Nanobody substitutions against a DUF4224 domain-containing protein

The surface covered by the binder was a patch of helices and adjoining loops on a DUF4224 domain-containing protein. The binder was a 125-residue nanobody, with variable loops CDR1, CDR2 and CDR3. All structures and effects on binding were computed, and none has been tested by experiment.

Target sequence: MSIVTNEQLVELTGGLTQGAAQKRWIKKALGIDAPRKVDGHPLLTWEQVNREPGTQQRRTAPKWKNAA

Starting nanobody: QVQLQESGGGLVQAGGSLRLSCAASGRVFSLRNVGWFRQAPGKEREFVATINVISGTTYYTDSVKGRFTISRDNAKNTVYLQMNSLKPDDTAVYYCAAVLVPLRDVRSEEVYPYWGQGTQVTVSS

Backbone model:
């Protein structure tokens, strides 16, 4: 349901700012051929990013703690 | 916005052991996988092992299975690679790498956006 924002795409890809580069990364990393939005950046949902075989999302999965 | 720092490399005799550490800092709450790659002189960098830091699931390249163990300490934001029964062929610079999404292919270095600077491991015969 929720869309990965363009700012979030930059963070996920480690700094890629061009939509074509982001799309290639998404295909390689997630196996998803994301269509482009009107602005040229890939249309990706958090449901797609978090999809695991046999598992649906839970917002509160255990997290690695901040630096101690 | 994740920084990775490896430590624990050094010179060790064949058959010996080393434990590498990868300390993560910055926006570490988003990390999904932390893994190890290595590059021997004159060779391409190759995948060694990875751990999903949320689930604890591990994956190893075949040549290290049974000898290397990857683990995590979530309280310290640190991933370890315990390397036992070391061979001269394990000589390489070992790199820690991290990604913020669940990977389809955990072995491909292109999909890990965050990297440490590397630590040298030398196994003498």
């Amino acid at each position: 349901m929720s869309i990965v924002t363009n700012e979030q795409l930059v963070e996920l890809t480690g700094g890629l700012t061009q939509g074509a580069a982001q799309k290639r990364w998404i295909k390689k990393a997630l196996g998803i051929d994301a269509p482009r939005k009107v602005d040229g950046h890939p249309l990706l949902t958090w449901e797609q990013v978090n999809r695991e075989p046999g598992t649906q999302q839970r917002r509160t999965a255990p997290k690695w703690k901040n630096a101690a | 916005q994740v920084q990775l720092q490896e430590s624990g490399g050094g010179l060790v005799q064949a058959g010996g052991s080393l434990r590498l550490s990868c300390a993560a800092s910055g926006r570490v709450f988003s990390l999904r996988n932390v893994g190890w790659f290595r590059q021997a002189p004159g060779k391409e960098r190759e995948f060694v092992a990875t751990i999903n830091v949320i689930s604890g699931t591990t994956y190893y390249t075949d040549s290290v299975k049974g000898r290397f163990t990857i683990s995590r300490d979530n309280a310290k934001n640190t991933v370890y690679l315990q390397m036992n029964s070391l061979k001269p062929d394990d000589t390489a610079v070992y790199y820690c790498a991290a990604v913020l999404v669940p990977l389809r292919d955990v072995r491909s270095e292109e999909v890990y956006p965050y990297w440490g600077q590397g630590t040298q491991v030398t196994v003498s015969s």

Residues were numbered sequentially along each chain, without an antibody numbering scheme. Every substitution was made in the binder, on the best design so far, here called the template. The first template was the starting nanobody, whose placement on the target was uncertain.

Design 1, with R27→M in CDR1 and L103→F in CDR3, was predicted to be affinity-lowering. Neither it nor the template could be placed reliably on the target, so no contact could account for the difference. Both substitutions were dropped.

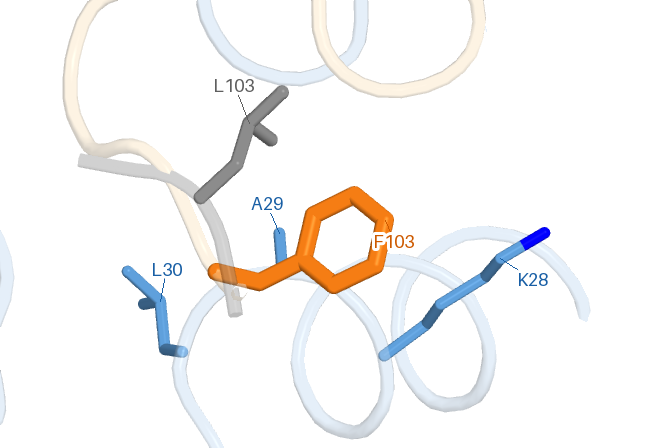
L103→F is shown with target K28, A29 and L30, with the old side chain gray, the new one orange and target residues blue. These views use one predicted model apiece and draw its polar contacts as dashes; some don't hold up in repeat predictions, and the text doesn't count them.

Design 2 carried R104→V in CDR3, and its complex was expected to be far more stable. Where the arginine had no dependable placement, the valine lay against target L30 and formed a backbone-to-backbone hydrogen bond with target A29. A compact, nonpolar side chain probably suited this hydrophobic spot better than a long, charged one. This design became the template.

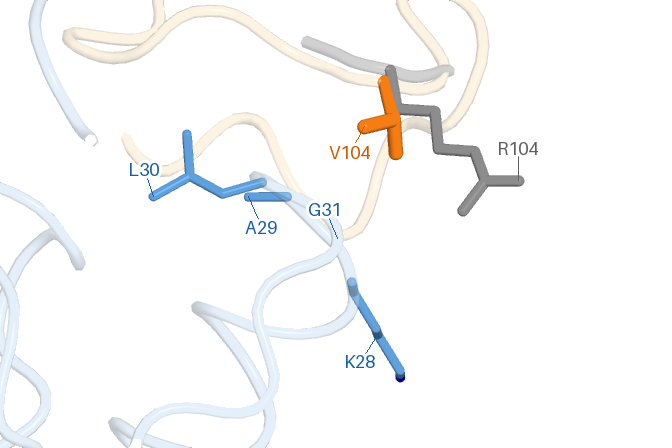
R104→V is shown with target K28, A29, L30 and G31, the old binder superimposed on the new pose.

With R32→K in CDR1 and P102→N in CDR3, design 3 had a modeled interaction that benefited. The lysine kept the arginine's hydrogen bond to target N50 and also leaned on that residue, but lost the bond to the target V49 backbone. The proline had rested on target L30, V49 and P53. The asparagine instead paired its backbone with target V49, hydrogen-bonded to the target N50 backbone and lay along target R51 and E52.

Proline lacks a backbone NH, so replacing it may have allowed that pairing, although neither substitution was tested alone. Binder V111 also gained a backbone hydrogen bond to target W25. Both substitutions entered the template.

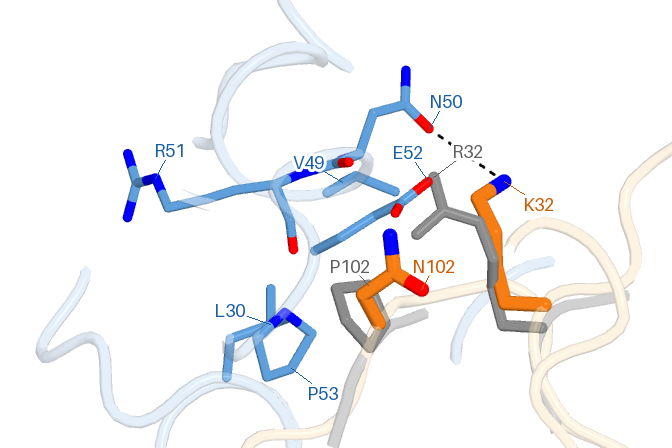
P102→N and R32→K are shown with target L30, V49, N50, R51, E52 and P53.

Design 4, L100→I in CDR3, was predicted to be strongly affinity-lowering. Both isomers sat against target E11 and L12, and the only contact lost was the packing of binder K32 on target N50. This hardly explained so large an effect, though isoleucine's branch near the backbone may have strained the loop. L100 stayed.

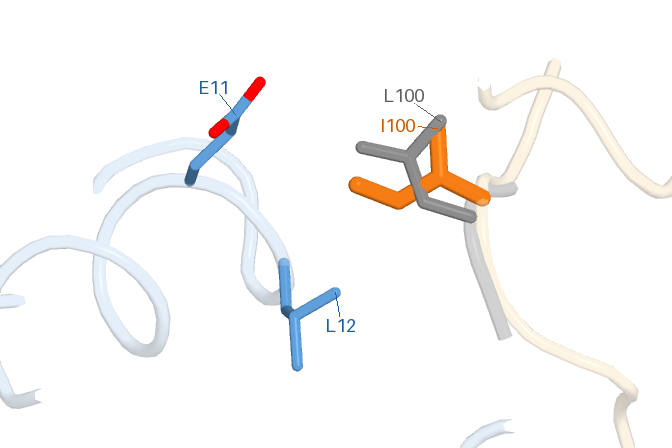
L100→I is shown with target E11 and L12.

Given V111→L in CDR3, the complex of design 5 was expected to be about as stable as before. The leucine kept the valine's packing on target K28 and A29, and exchanged the backbone hydrogen bond to target W25 for packing against that residue. The position apparently had room for either aliphatic side chain. The template was unchanged.

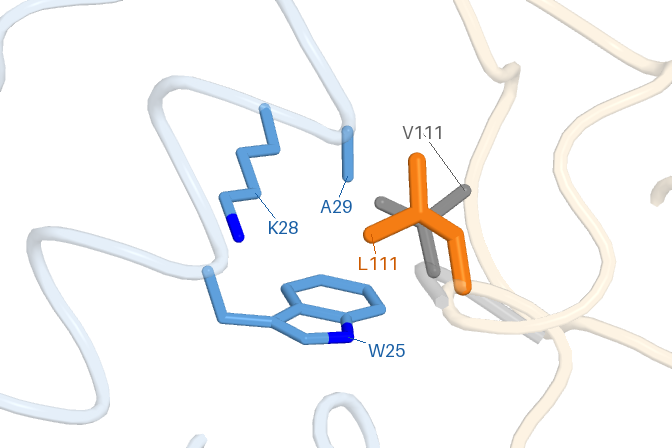
V111→L is shown with target W25, K28 and A29.

Design 6 introduced I54→K and T57→R in CDR2, and the computed interaction improved. Position 54 made no lasting contact before or after. The threonine had made none either, but the longer, positive arginine formed a salt bridge with target E52 and lay against target W64. These contacts made R57 the likelier contributor, though no design separated the two. Both were carried into the template.

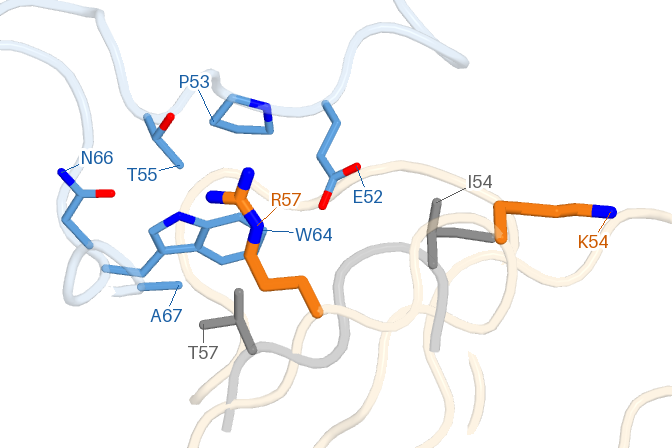
T57→R and I54→K are shown with target E52, P53, T55, W64, N66 and A67.

Design 7, combining D105→N and V111→L in CDR3, was predicted to be roughly affinity-preserving. Neither residue at 105 engaged the target consistently, and L111 stayed on target K28 and A29 without the valine's hydrogen bond to target W25. Binder N52 gained a hydrogen bond to target E52, and binder V99 settled against target W25, perhaps offsetting the loss. The pair was not kept.

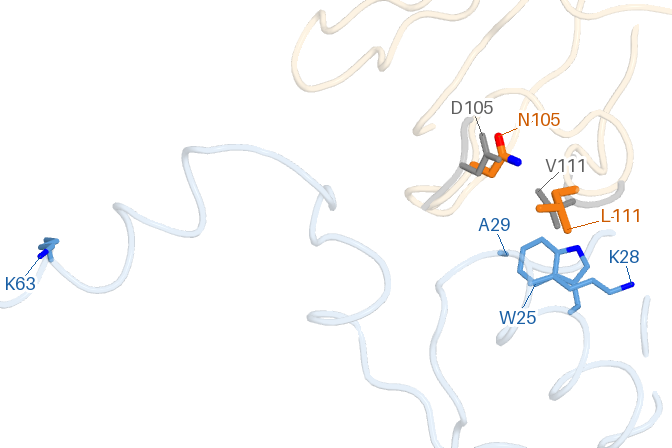
V111→L and D105→N are shown with target W25, K28, A29 and K63.

With D105→N alone, design 8 was expected to form a less stable complex. The aspartate had held no lasting contact, and the asparagine only grazed target K28 and A29. Binder V99 again met target W25, while binder V111 lost its hydrogen bond there. That bond had also vanished without cost in designs 5 and 7, so the contacts left the decline unexplained. D105 stayed.

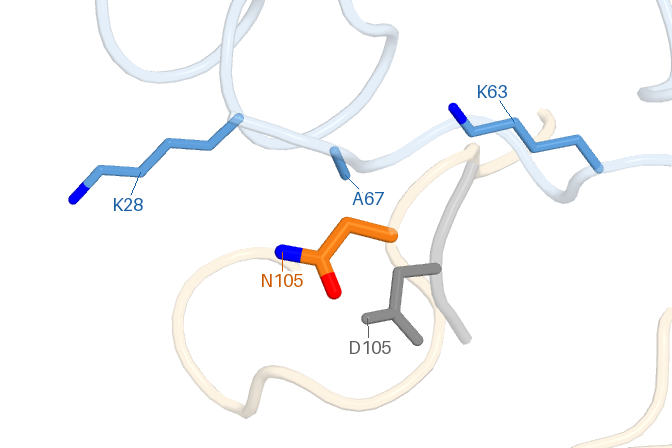
D105→N is shown with target K28, K63 and A67.

In design 9, N102→R in CDR3, the modeled interaction suffered. The arginine formed a salt bridge with target E52 and rested on target P53, but gave up the asparagine's hydrogen bonds to the backbone of target V49 and N50. The binder shifted, K32 lost its hold on target N50, and R57 lost its own bridge to target E52. The new charge pair seemed to displace an existing one, and N102 was retained.

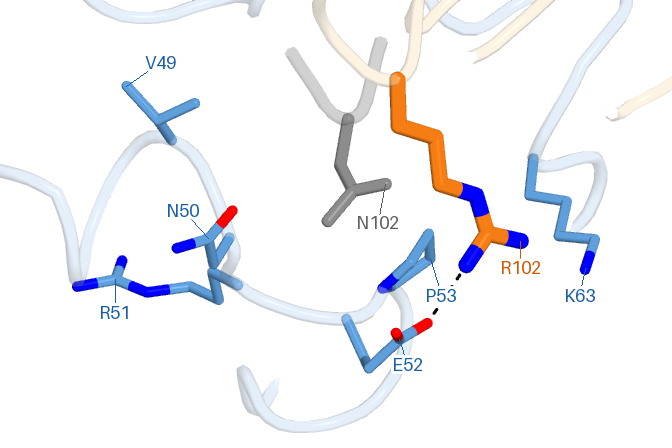
N102→R is shown with target V49, N50, R51, E52, P53 and K63.

Design 10, with L103→M and D105→W in CDR3, was predicted to lower affinity sharply. The binder adopted a different pose, and position 103 moved from target A29 to target V49. Unlike the unengaged aspartate, the tryptophan spread over target N50 through P53 and hydrogen-bonded to the backbone of N50 and R51. Its bulk may have favored a poorer arrangement overall. Neither substitution was kept.

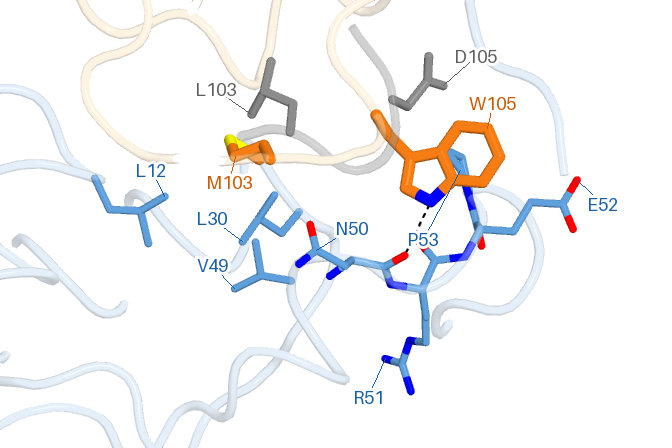
D105→W and L103→M are shown with target L12, L30, V49 and N50 through P53, the old binder superimposed on the new pose.

With S55→G in CDR2, the complex of design 11 was expected to lose stability. The serine had hydrogen-bonded to target E52, whereas glycine made no lasting contact, and binder P113 also came away from target G14. The small hydroxyl was probably a useful partner for the glutamate, and S55 stayed.

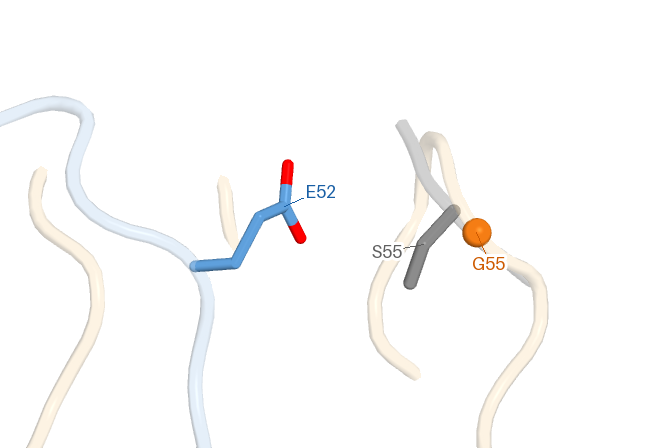
S55→G is shown with target E52.

Design 12 carried V101→L in CDR3, and the computed interaction suffered badly. The valine had nestled among target L12, W25, L30 and V49, and the leucine kept all of these except L12. Binder P113 gained contact with target W25 as binder V111 lost its hydrogen bond there. This hydrophobic pocket appeared sensitive to side-chain size and shape, and V101 was retained.

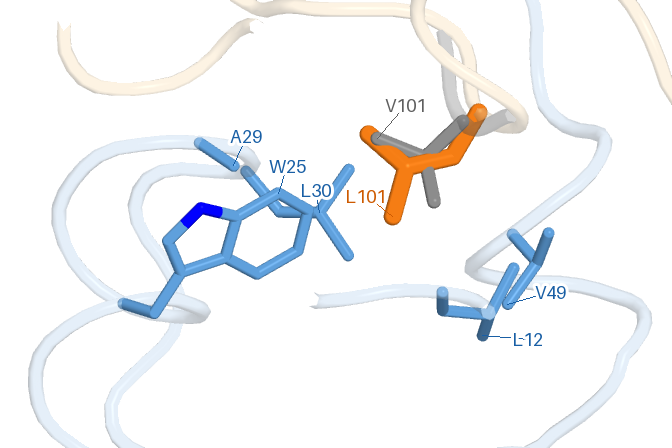
V101→L is shown with target L12, W25, A29, L30 and V49.

Design 13, with K32→N in CDR1 and Y59→I in CDR2, was predicted to be strongly affinity-lowering. The shorter asparagine lost the lysine's hydrogen bond and packing with target N50, and binder N102 lost its backbone pairing with target V49. Position 59 stayed clear of the target in both forms. Lost reach at 32 was the plainer explanation, but an indirect effect of 59 remained possible. Both were dropped.

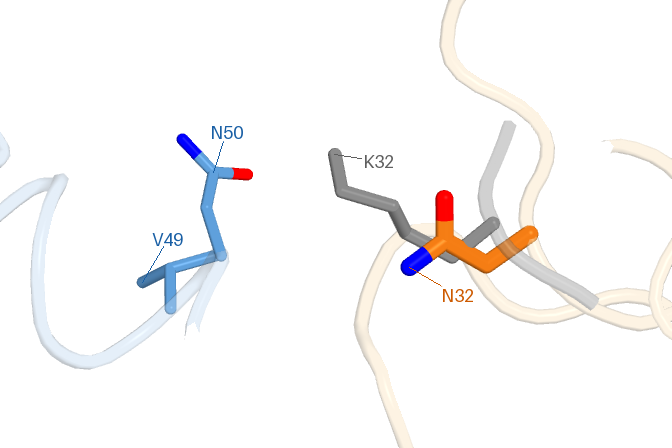
K32→N is shown with target V49 and N50.

Given L100→M and V101→A in CDR3, design 14 was expected to form a less stable complex. The methionine kept target E11 but lost target L12, and the alanine only brushed the pocket that valine had filled. Binder V99 gained contact with target W25, and binder V111 lost its bond there. Looser hydrophobic packing at either substituted position could have been responsible. The template stood.

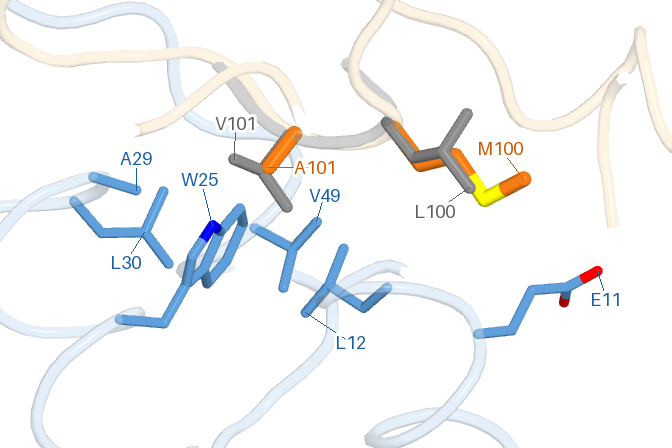
V101→A and L100→M are shown with target E11, L12, W25, A29, L30 and V49.

With Y59→Q in CDR2 and P113→Q in CDR3, the modeled interaction of design 15 deteriorated greatly. Position 59 again made no lasting contact. Q113 kept the proline's packing on target T13 and G14, reached target W25 and hydrogen-bonded to the target L12 backbone, while binder N52 bonded to target E52. However, binder N102, V111 and Y114 lost hydrogen bonds to target V49, W25 and E11, respectively. The rigid proline may have been holding CDR3 in shape. Neither substitution was kept.

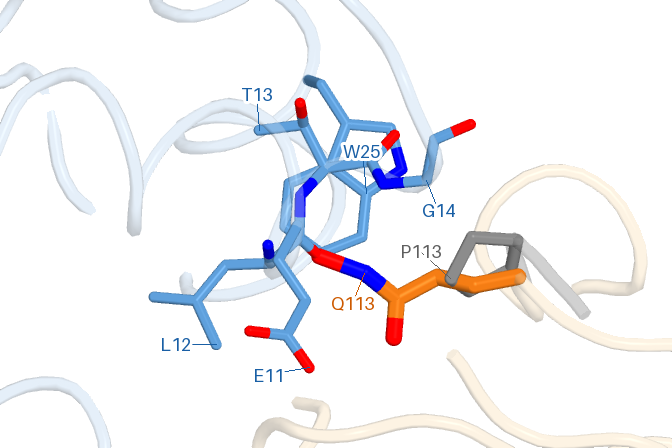
P113→Q is shown with target E11, L12, T13, G14 and W25.

Design 16, with S55→P in CDR2 and Y114→D in CDR3, was predicted to reduce affinity steeply. The proline lost the serine's bond to target E52 and only skimmed target P53. The tyrosine had hydrogen-bonded to the target E11 backbone and covered target G14, but the short aspartate did neither and may have been repelled by E11. Binder L100 also left target E11, and binder N102 and V111 lost their backbone bonds, although binder V99 gained contact with target W25. The damage could not be apportioned, and both were dropped.

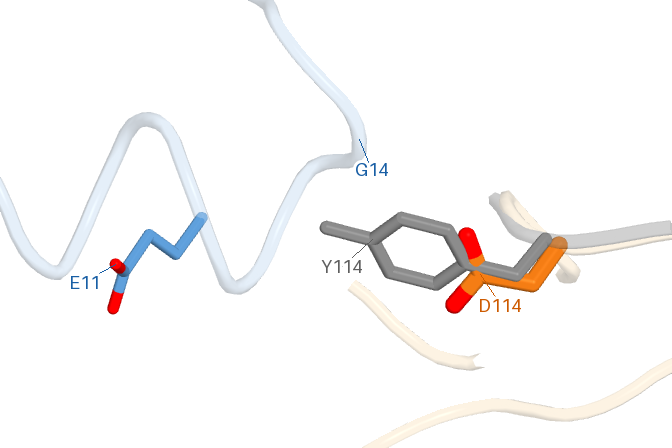
Y114→D is shown with target E11 and G14.

With L103→M and P113→Q in CDR3, the complex of design 17 was expected to be far less stable. The leucine had rested on target A29, while the methionine only grazed target A29 and P53. Q113 again added target W25 to the proline's contacts, binder V111 packed on that tryptophan, and binder N52 bonded to target E52. But binder R27 left target E11, R57 lost its salt bridge to target E52, and V101 left target L12. Each substitution had already appeared in a poorly faring pair, never alone, so neither could be singled out. The template was unchanged.

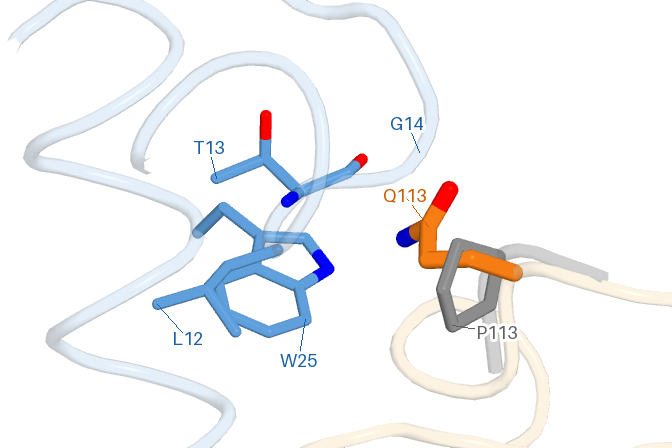
P113→Q is shown with target L12, T13, G14 and W25.

The best design overall was design 6, which differed from the start by R32→K, I54→K, T57→R, P102→N and R104→V. It was predicted to bind far better than the starting nanobody, with a confidently modeled interface.

Final nanobody: QVQLQESGGGLVQAGGSLRLSCAASGRVFSLKNVGWFRQAPGKEREFVATINVKSGRTYYTDSVKGRFTISRDNAKNTVYLQMNSLKPDDTAVYYCAAVLVNLVDVRSEEVYPYWGQGTQVTVSS

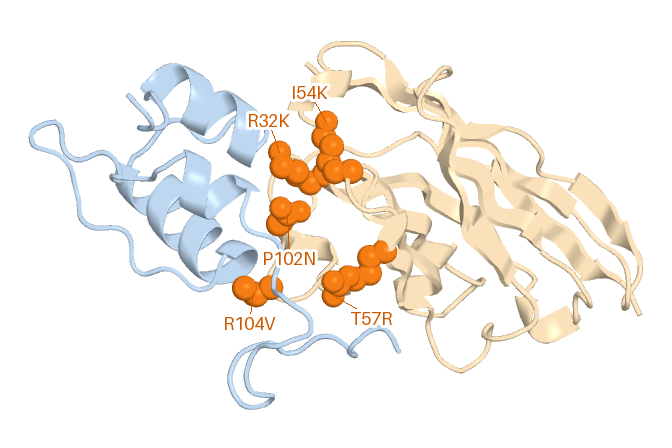
The final complex is shown with the target pale blue, the binder pale orange and the side chains that differ from the start as orange spheres.

The predictions favored a binder that fitted compact aliphatic residues to the target's hydrophobic patch. Binder V101 filled the pocket of target L12, W25, L30 and V49, flanked by L100 on target E11 and L12 and by L103 on target A29. Binder V104, the clearest single gain, covered target L30 and paired with the A29 backbone. Position 111 accepted valine or leucine.

Around that core, the predictions favored polar partners of the right reach: binder N102 along the backbone of target V49 and N50, K32 at target N50, and S55 and R57 at target E52. At the other edge, binder R27 formed a salt bridge with target E11, while P113 and Y114 covered the region around target G14. The changes to avoid were reshaping or resizing the side chains at 100 and 101, adding a competing arginine at 102 and removing the hydroxyl at 55. On the weaker evidence of paired substitutions, so were shortening 32 or 114, adding bulk at 105 and replacing the proline at 113. New contacts were of little predicted value when they came at the expense of established ones.